Client: How can a nanobody grip a surface where greasy side chains lie among acidic ones, spread over helices and loops? My target is a universal stress family protein from Acidithiobacillus.

The target sequence: MFNQILLAADGSDASAAAVATAIGLAREQRAQLLVVHVVDVYAMYFATPESIDFLVAAGEGILKAVQDQALQSGVVAHTKLLQSDVGGRHISELIIDESNAWPADLVIIGSHGRRGLNHFLIGSVAEGVCQRARTPVLLSR

The starting nanobody: QVQLQESGGGLVQAGGSLRLSCAASGNISSFFYMGWYRQAPGKEREFVAAIASTGLTAYADSVKGRFTISRDNAKNTVYLQMNSLKPEDTAVYYCASGGPEYWGQGTQVTVSS

A model of the two together, with the target as the first chain:
């Protein structure tokens, strides 16, 4: 039985499947759902204040969309925007740090991320989360 | 592997317009954002415009009000409409997704006085 489910969302097709699974499981288990999105400021070539503001606004939009989808299914989802820092931590480390701090008892992610290029391979974020997690991890295809 | 191909560049007089296209081999809705960058001779690449999977857009101050980025998911293509072009806009324009790993080969835009 899960009580605190963390979902990492990035707006991709694989993330959409993970979103649906997380909402359904949270409803069935009567669990709290925390949806996170990671803004990777080091992904923008020649990062500027404008490009960082754009990434933050786009990420808040993804979180809002998932929160609205959850509400339509009777699930109140909490959201949190995570941002990479000057230390250059990998996206998976940020997700795991949040899962440990909340804490989560299940982490749900898509098997591919925005950097995953082949539907037959596990993305680097998913791999990193599985490697570091102290909880069950559900990879959604 | 996603491949990006820019087109639509060329020579245009100051005040003129061009529309750049970026065709992607992968599904562009799978990327958090797509964007345009440019590099003038002797200068570093600079951000021009971006559009997120949510439809949100952003522009560099130097192009606001003159350039418009858009996307057509059915055609798997991102566009940059460039109006009121200035000689300062002369550069090679690159389409990119998710950072420097996914760049096109570039298309030359030359704006004559």
């Amino acid at each position: 039985m899960f009580n605190q489910i963390l979902l990492a969302a990035d707006g991709s097709d694989a993330s959409a499947a993970a979103v649906a699974t997380a909402i359904g499981l949270a409803r069935e288990q009567r669990a709290q759902l925390l949806v996170v999105h990671v803004v990777d400021v080091y992904a923008m070539y020649f990062a500027t204040p404008e490009s960082i503001d754009f990434l933050v606004a786009a990420g808040e939009g993804i979180l809002k969309a998932v929160q609205d989808q959850a509400l339509q299914s009777g699930v109140v989802a909490h959201t949190k925007l995570l941002q990479s820092d000057v230390g250059g931590r990998h996206i998976s480390e940020l997700i795991i740090d949040e899962s440990n701090a909340w804490p989560a008892d299940l982490v749900i992610i898509g098997s591919h991320g925005r950097r995953g290029l082949n539907h037959f391979l596990i993305g680097s974020v998913a791999e990193g989360v599985c490697q570091r997690a102290r909880t069950p991890v559900l990879l959604s295809r | 592997q996603v491949q990006l191909q820019e087109s639509g560049g060329g020579l245009v007089q100051a005040g003129g317009s061009l529309r750049l296209s970026c065709a992607a081999s992968g599904n562009i809705s799978s990327f958090f954002y797509m964007g345009w960058y440019r590099q003038a001779p002797g200068k570093e690449r600079e951000f021009v415009a971006a559009i997120a999977s949510t439809g949100l857009t952003a522009y560099a101050d130097s192009v606001k009000g003159r350039f418009t980025i858009s996307r057509d998911n059915a055609k798997n293509t991102v566009y940059l409409q460039m109006n009121s072009l200035k000689p300062e806009d002369t550069a090679v324009y690159y389409c990119a997704s998710g950072g420097p790993e996914y760049w096109g080969q570039g298309t030359q835009v030359t704006v004559s006085s």

Consultant: Covering greasy groups releases water favorably, but burying a charge without a partner is costly. Everything I say about binding is inferred from computed structures, and nothing is measured. Residues are numbered sequentially along each chain, not by an antibody scheme.

Client: What do Gly98Leu and Gly99Phe do in the binder's CDR3 loop?

Consultant: Neither glycine has a known partner, since the starting nanobody cannot be placed reliably on the target. The pair is predicted to be damaging. The placement stays uncertain, so contacts offer no explanation.

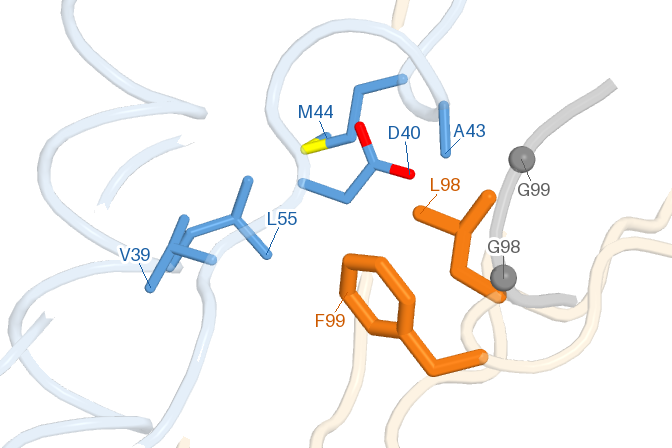
Gly98Leu and Gly99Phe near target Ala43, Met44 and Leu55, with the old binder laid onto the new pose (old side chains gray, new ones orange, target residues blue). Here and below, any dashes link polar atoms that lie close in one sampled model; the description keeps to bonds found in a majority of the models.

Client: What about Ala50Tyr, Leu56Phe and Thr57Trp in CDR2?

Consultant: The original residues likewise have no dependable contacts. This design is predicted to bind worse than the start, and the added aromatic rings yield no convincing binding arrangement.

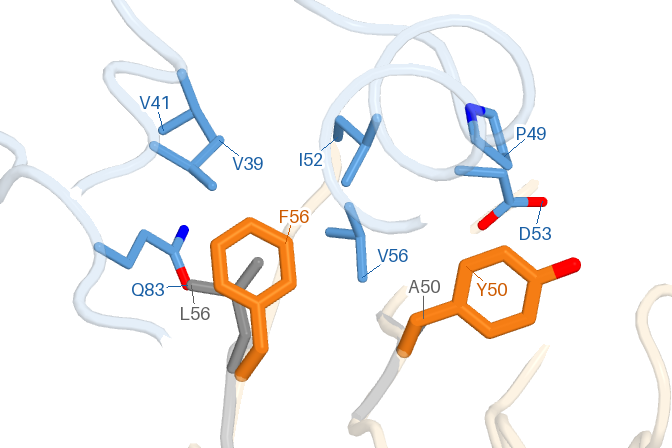
Ala50Tyr and Leu56Phe near target Pro49, Ile52 and Val56, with the old binder laid onto the new pose.

Client: And Ala52Val and Thr54Tyr in CDR2, with Gly98Trp?

Consultant: Again, I cannot say what the old residues touch. Predicted affinity is lower. The docking remains unresolved, leaving the cause unclear, and the starting sequence is still the current lead.

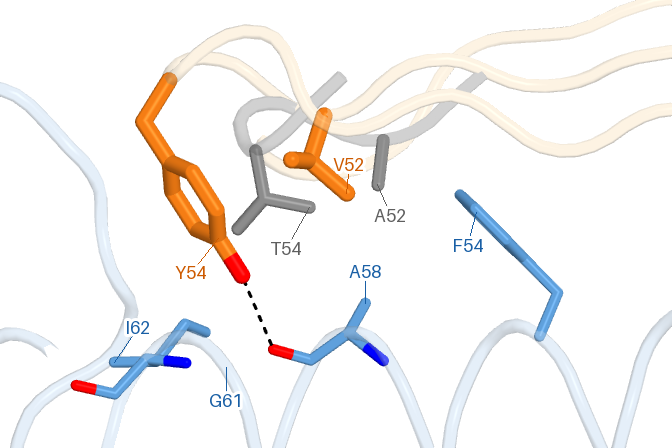
Ala52Val and Thr54Tyr near target Phe54, Ala58, Gly61 and Ile62.

Client: How does Ala58Gly fare, in the binder's CDR2?

Consultant: That alanine has no defined partner either. The mutation is predicted to be advantageous, and it becomes the current lead. A credible pose emerges, with the new glycine just brushing target Phe54. So light a contact hardly explains the gain. Losing the methyl may allow a closer approach, or free the backbone to adjust.

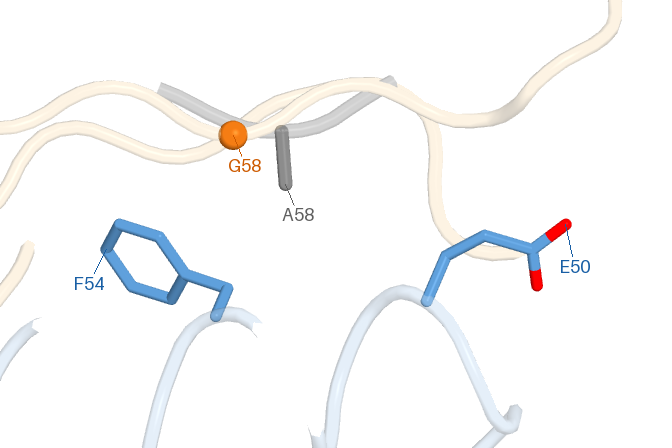
Ala58Gly beside target Glu50 and Phe54.

Client: Suppose that lead takes Phe32Gln in CDR1?

Consultant: The phenylalanine rests against target His37, Ala58 and Ile62. With glutamine, the design is less likely to bind, by the model. The amide forms hydrogen bonds to target His37 and the backbone of target Asp10, but the ring's packing disappears. Binder Ser53 also loses its hydrogen bond to the target Gly11 backbone, and binder Asp61 leaves target Glu50. The new bonds probably cannot repay the lost nonpolar contact, since an amide already bonds well with water.

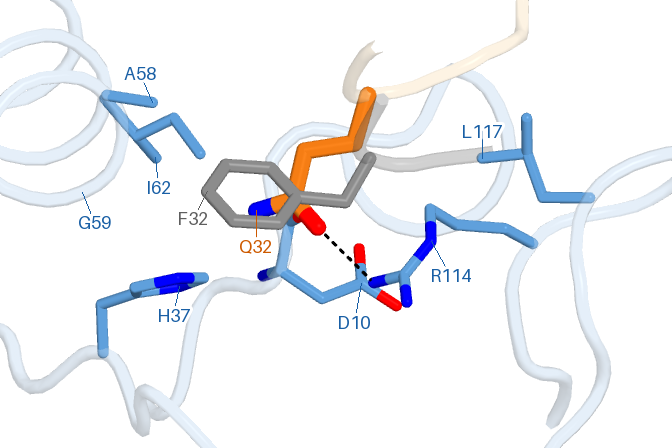
Phe32Gln among target Asp10, His37, Ala58 and Ile62.

Client: How about Leu56Ile in CDR2 with Glu101Ser in CDR3?

Consultant: The leucine lies against target Ala57 and Ala58, while the glutamate has no lasting partner. Together the mutations are predicted to be beneficial, so both join the current lead. Isoleucine keeps the same neighbors, serine nestles against target Tyr45 and hydrogen-bonds to it, and binder Tyr33 gains contact with target Met44. Shedding a negative charge near an acidic surface may help too, though the two mutations' contributions cannot be separated.

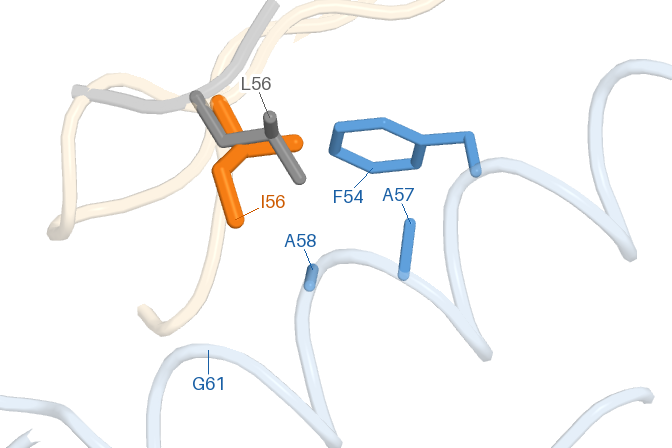
Leu56Ile beside target Phe54, Ala57, Ala58 and Gly61.

Client: What happens with Phe32Met, Ser53Thr and Thr54Ile, across CDR1 and CDR2?

Consultant: Beforehand, the phenylalanine covers target His37, Ala58 and Ile62, the serine hydrogen-bonds to the target Gly11 backbone, and the threonine leans on target Ile62. Predicted affinity is higher, and all three are carried into the current lead. Methionine preserves the ring's contacts, while the new Thr53 only grazes target Gly11 and Asp13. Isoleucine spreads across target Ala58, Gly61 and Ile62. Broader nonpolar coverage of that helix plausibly outweighs the lost hydrogen bond, but credit belongs to the set.

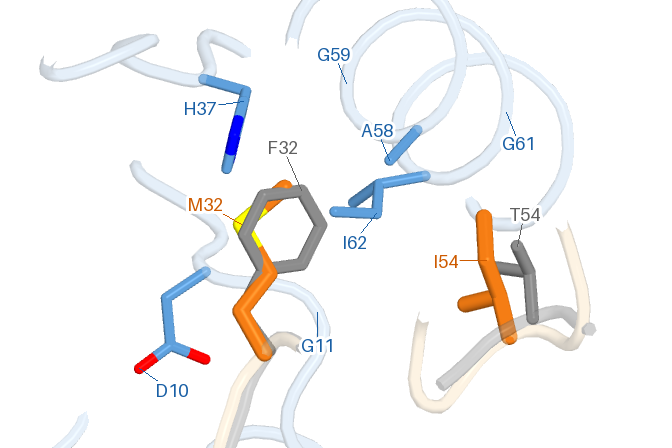
Phe32Met and Thr54Ile near target His37, Ala58, Gly61 and Ile62.

Client: And Ser30Asn and Phe31Met in CDR1, plus Ile56Met?

Consultant: The serine and phenylalanine skim target Ser12, and the isoleucine now sits against target Ala57. This design is predicted to bind much worse. Asparagine hydrogen-bonds to target His112, Met31 still skims target Ser12, and Met56 reaches target Ala57 and Ala58. However, binder Met32 trades target His37 and Ile62 for Asp10, and binder Ser29 stops pressing against target Asp13. CDR1 seems to be pulled out of its seat, which could account for the loss.

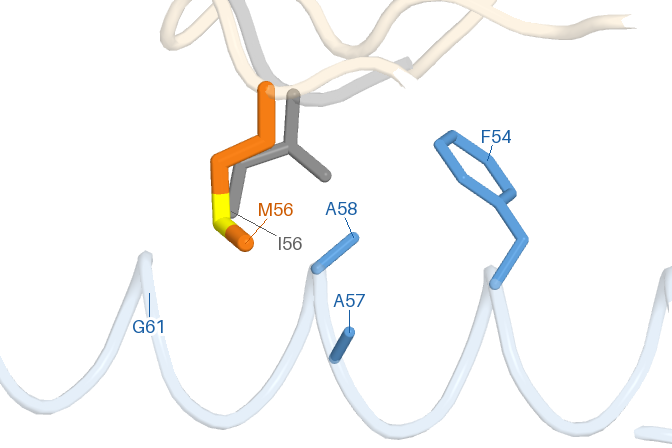
Ile56Met beside target Phe54, Ala57, Ala58 and Gly61.

Client: What of Ser29Tyr and Ser30Tyr, with Thr57Ala?

Consultant: Binder Ser29 lies against target Asp13, and their backbones share a hydrogen bond. Binder Ser30 and Thr57 lightly touch target Ser12 and Phe54, respectively. The combination is predicted to be deleterious. Tyr30 lies along target Ala14 and the His112 to Arg114 stretch, hydrogen-bonding to that stretch's backbone. Binder Thr53 bonds to the target Gly11 backbone, and the new alanine still brushes target Phe54. But Tyr29 keeps only glancing contacts, binder Ile54 loses target Ala58, and binder Asp61 loses target Glu50. The new grip may come at the expense of the existing fit.

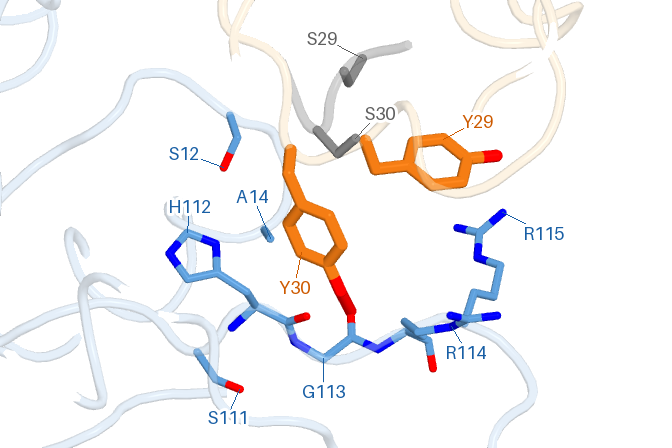
Ser29Tyr and Ser30Tyr near target Ser12, Ala14 and His112 to Arg115, with the old binder laid onto the new pose.

Client: Does Met34Ile in CDR1 matter?

Consultant: The methionine makes no persistent contact with the target. The swap is predicted to be neutral, and the current lead stays. Isoleucine makes none either, probably because this position faces the nanobody's own core.

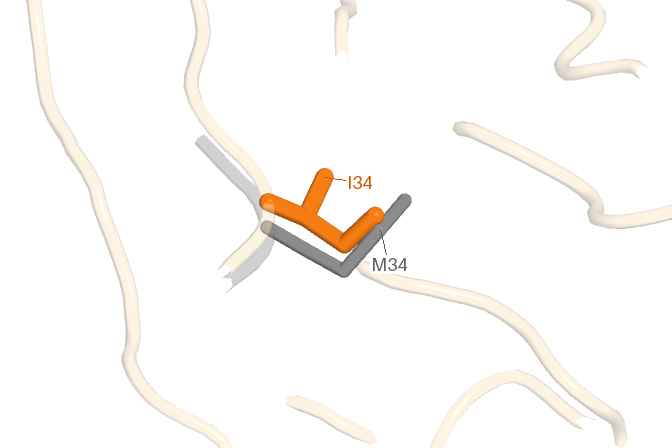
Met34Ile, with no target residue close enough to draw.

Client: How do Ala50Arg, Gly58Arg and Gly99His come out?

Consultant: The alanine sits against target Phe54, binder Gly58 grazes the same ring, and binder Gly99 grazes target Ala43. The design is far less likely to bind, by the model. It no longer has a dependable pose. Long, charged arginines may crowd the ring where tiny residues fit, although the histidine could contribute as well.

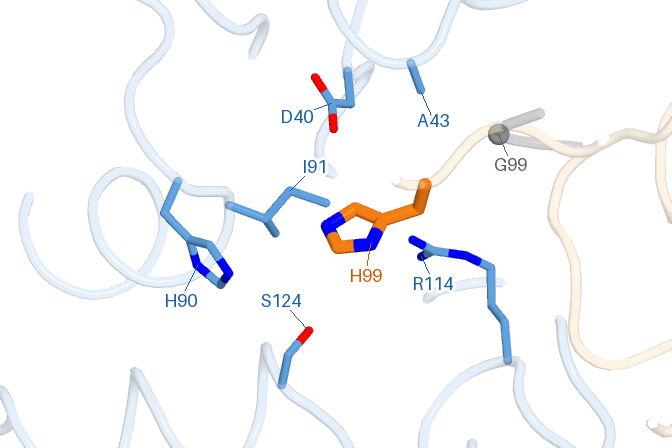
Gly99His near target Asp40, Ala43, His90 and Ile91.

Client: And Tyr33Leu in CDR1 with Ile51Val in CDR2?

Consultant: The tyrosine spans target Met44, Phe54 and Leu55, whereas the isoleucine has only a faint contact with target Phe54. Predicted affinity is much lower, and the binder's placement becomes uncertain. Leucine may be too short to bridge that hydrophobic cluster, but trimming position 51 could also disturb CDR2.

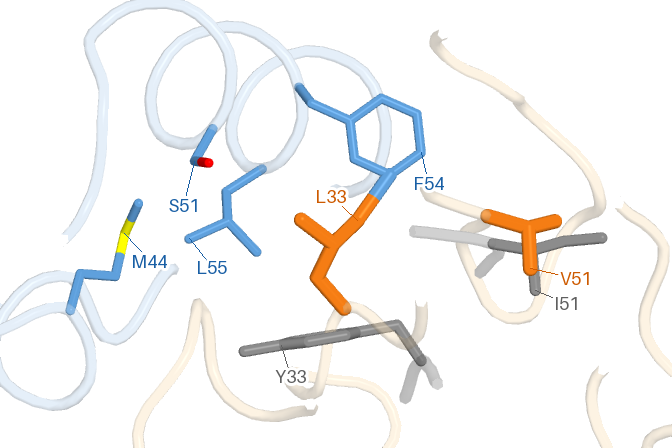
Tyr33Leu and Ile51Val near target Met44, Ser51, Phe54 and Leu55.

Client: What does Pro100Gly do in CDR3?

Consultant: The proline has no regular partner on the target. Its replacement is predicted to be tolerated, without displacing the current lead. Glycine just reaches target Ala43, and the backbone of binder Asp61 gains a hydrogen bond to target Glu50. Proline's rigidity seems to matter little here.

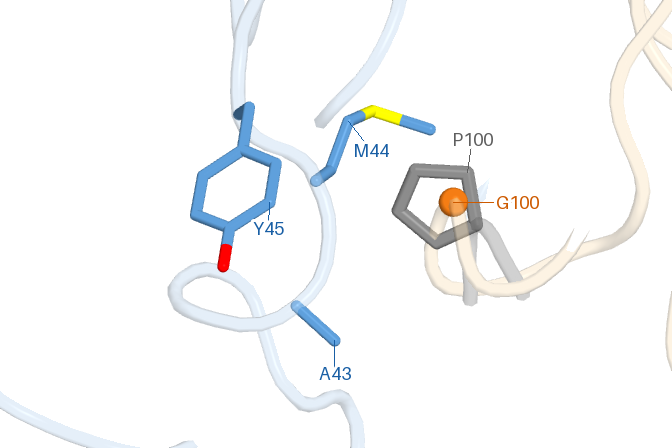
Pro100Gly beside target Ala43, Met44 and Tyr45.

Client: What about Ile51Thr, Gly58Glu and Gly99Asp?

Consultant: Binder Ile51 and Gly58 sit at the fringe of target Phe54, and binder Gly99 at the fringe of target Ala43. These mutations are predicted to be severely damaging, and no reliable pose survives. The acids may be repelled by target Glu50 and Asp40. Yet the design with positive arginine at 58 also loses its pose, so bulk or buried charge could be the shared problem.

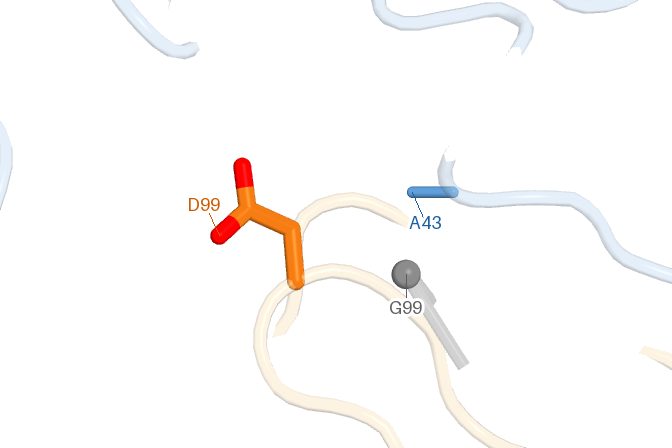
Gly99Asp near target Ala43, with the variant laid onto the earlier design's pose.

Client: And Gly98Ser alone?

Consultant: This CDR3 glycine stays clear of the target. The design is predicted to bind about as well as the current lead, which is retained. Serine also stays clear, although binder Ala96 now meets target Tyr45. There appears to be room for a small side chain, but little to gain.

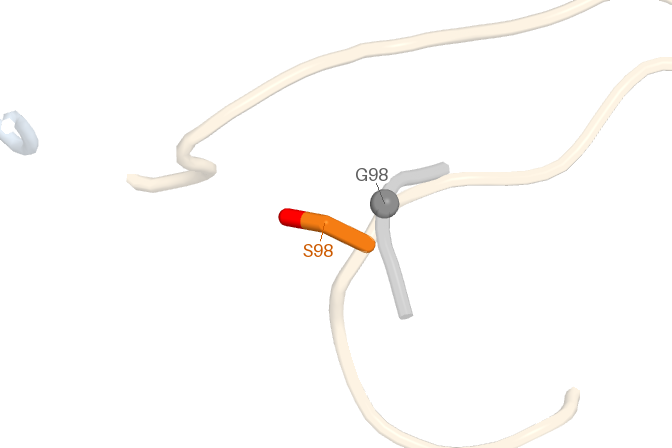
Gly98Ser, with no target residue near enough to show.

Client: How do Tyr33Gln, Ile54Val and Gly99Ser fare?

Consultant: The tyrosine covers target Met44, Phe54 and Leu55, the isoleucine covers target Ala58, Gly61 and Ile62, and the glycine brushes target Ala43. The set is predicted to be strongly deleterious. Glutamine retains only target Phe54, and valine lets go of target Ala58. The new serine settles against target Ala43, while binder Ser29 exchanges its backbone-to-backbone bond with target Asp13 for a different hydrogen bond to that residue. Thinner coverage of both hydrophobic patches is the likely cause.

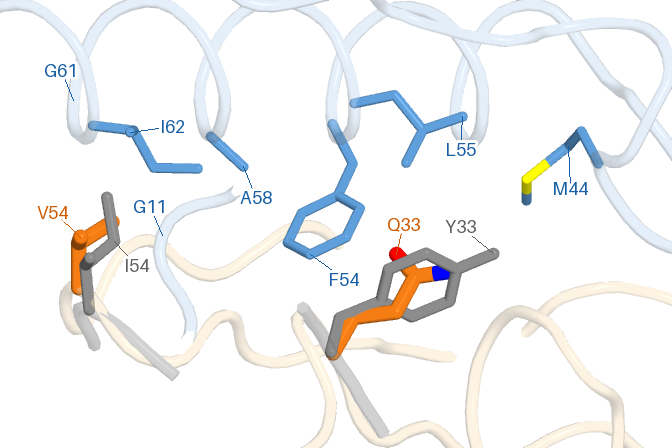
Tyr33Gln and Ile54Val near target Met44, Phe54, Leu55, Ala58 and Ile62.

Client: Which design is best overall?

Consultant: The one carrying Phe32Met, Ser53Thr, Thr54Ile, Leu56Ile, Ala58Gly and Glu101Ser. It is predicted to bind far better than the start, though confidence in its interface is only moderate.

Its sequence: QVQLQESGGGLVQAGGSLRLSCAASGNISSFMYMGWYRQAPGKEREFVAAIATIGITGYADSVKGRFTISRDNAKNTVYLQMNSLKPEDTAVYYCASGGPSYWGQGTQVTVSS

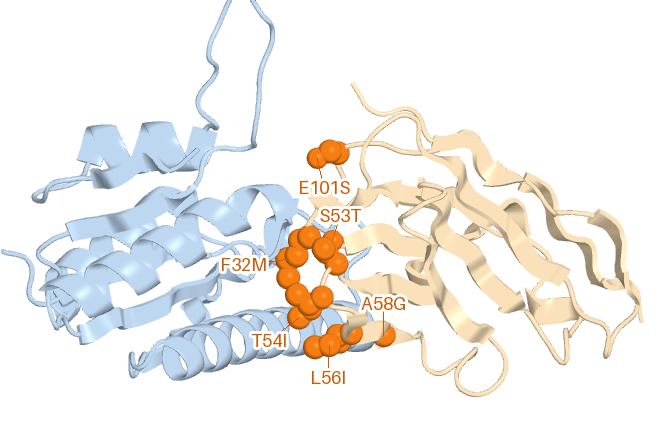
The whole final complex, with the target pale blue, the binder pale orange and side chains that differ from the start as orange spheres.

Client: So what does this target want from a binder?

Consultant: The predictions favor close nonpolar coverage of the target helix from Glu50 to Ile62. Binder Tyr33 bridges target Met44, Phe54 and Leu55, while small residues at binder 50, 52 and 58 flank that phenylalanine. Binder 32 suits a hydrophobic side chain, such as methionine or phenylalanine, against target His37, Ala58 and Ile62. Isoleucines at binder 54 and 56 extend the coverage.

Around the edges, binder Ser29 holds target Asp13 through the backbone, and a small neutral residue suits binder 101. In the unmutated framework, binder Tyr37, Arg45 and Trp103 surround target Phe46, and binder Phe47 meets target Glu50 and Ser51. Binder Asp61 lies near the like-charged target Glu50, a possible liability that remains untested.

The predictions argue against shrinking binder 33 or 54 and against bulky or charged residues at binder 50, 58 and 99, although those warnings come from combined mutations. Above all, they disfavor giving up nonpolar packing in exchange for new hydrogen bonds.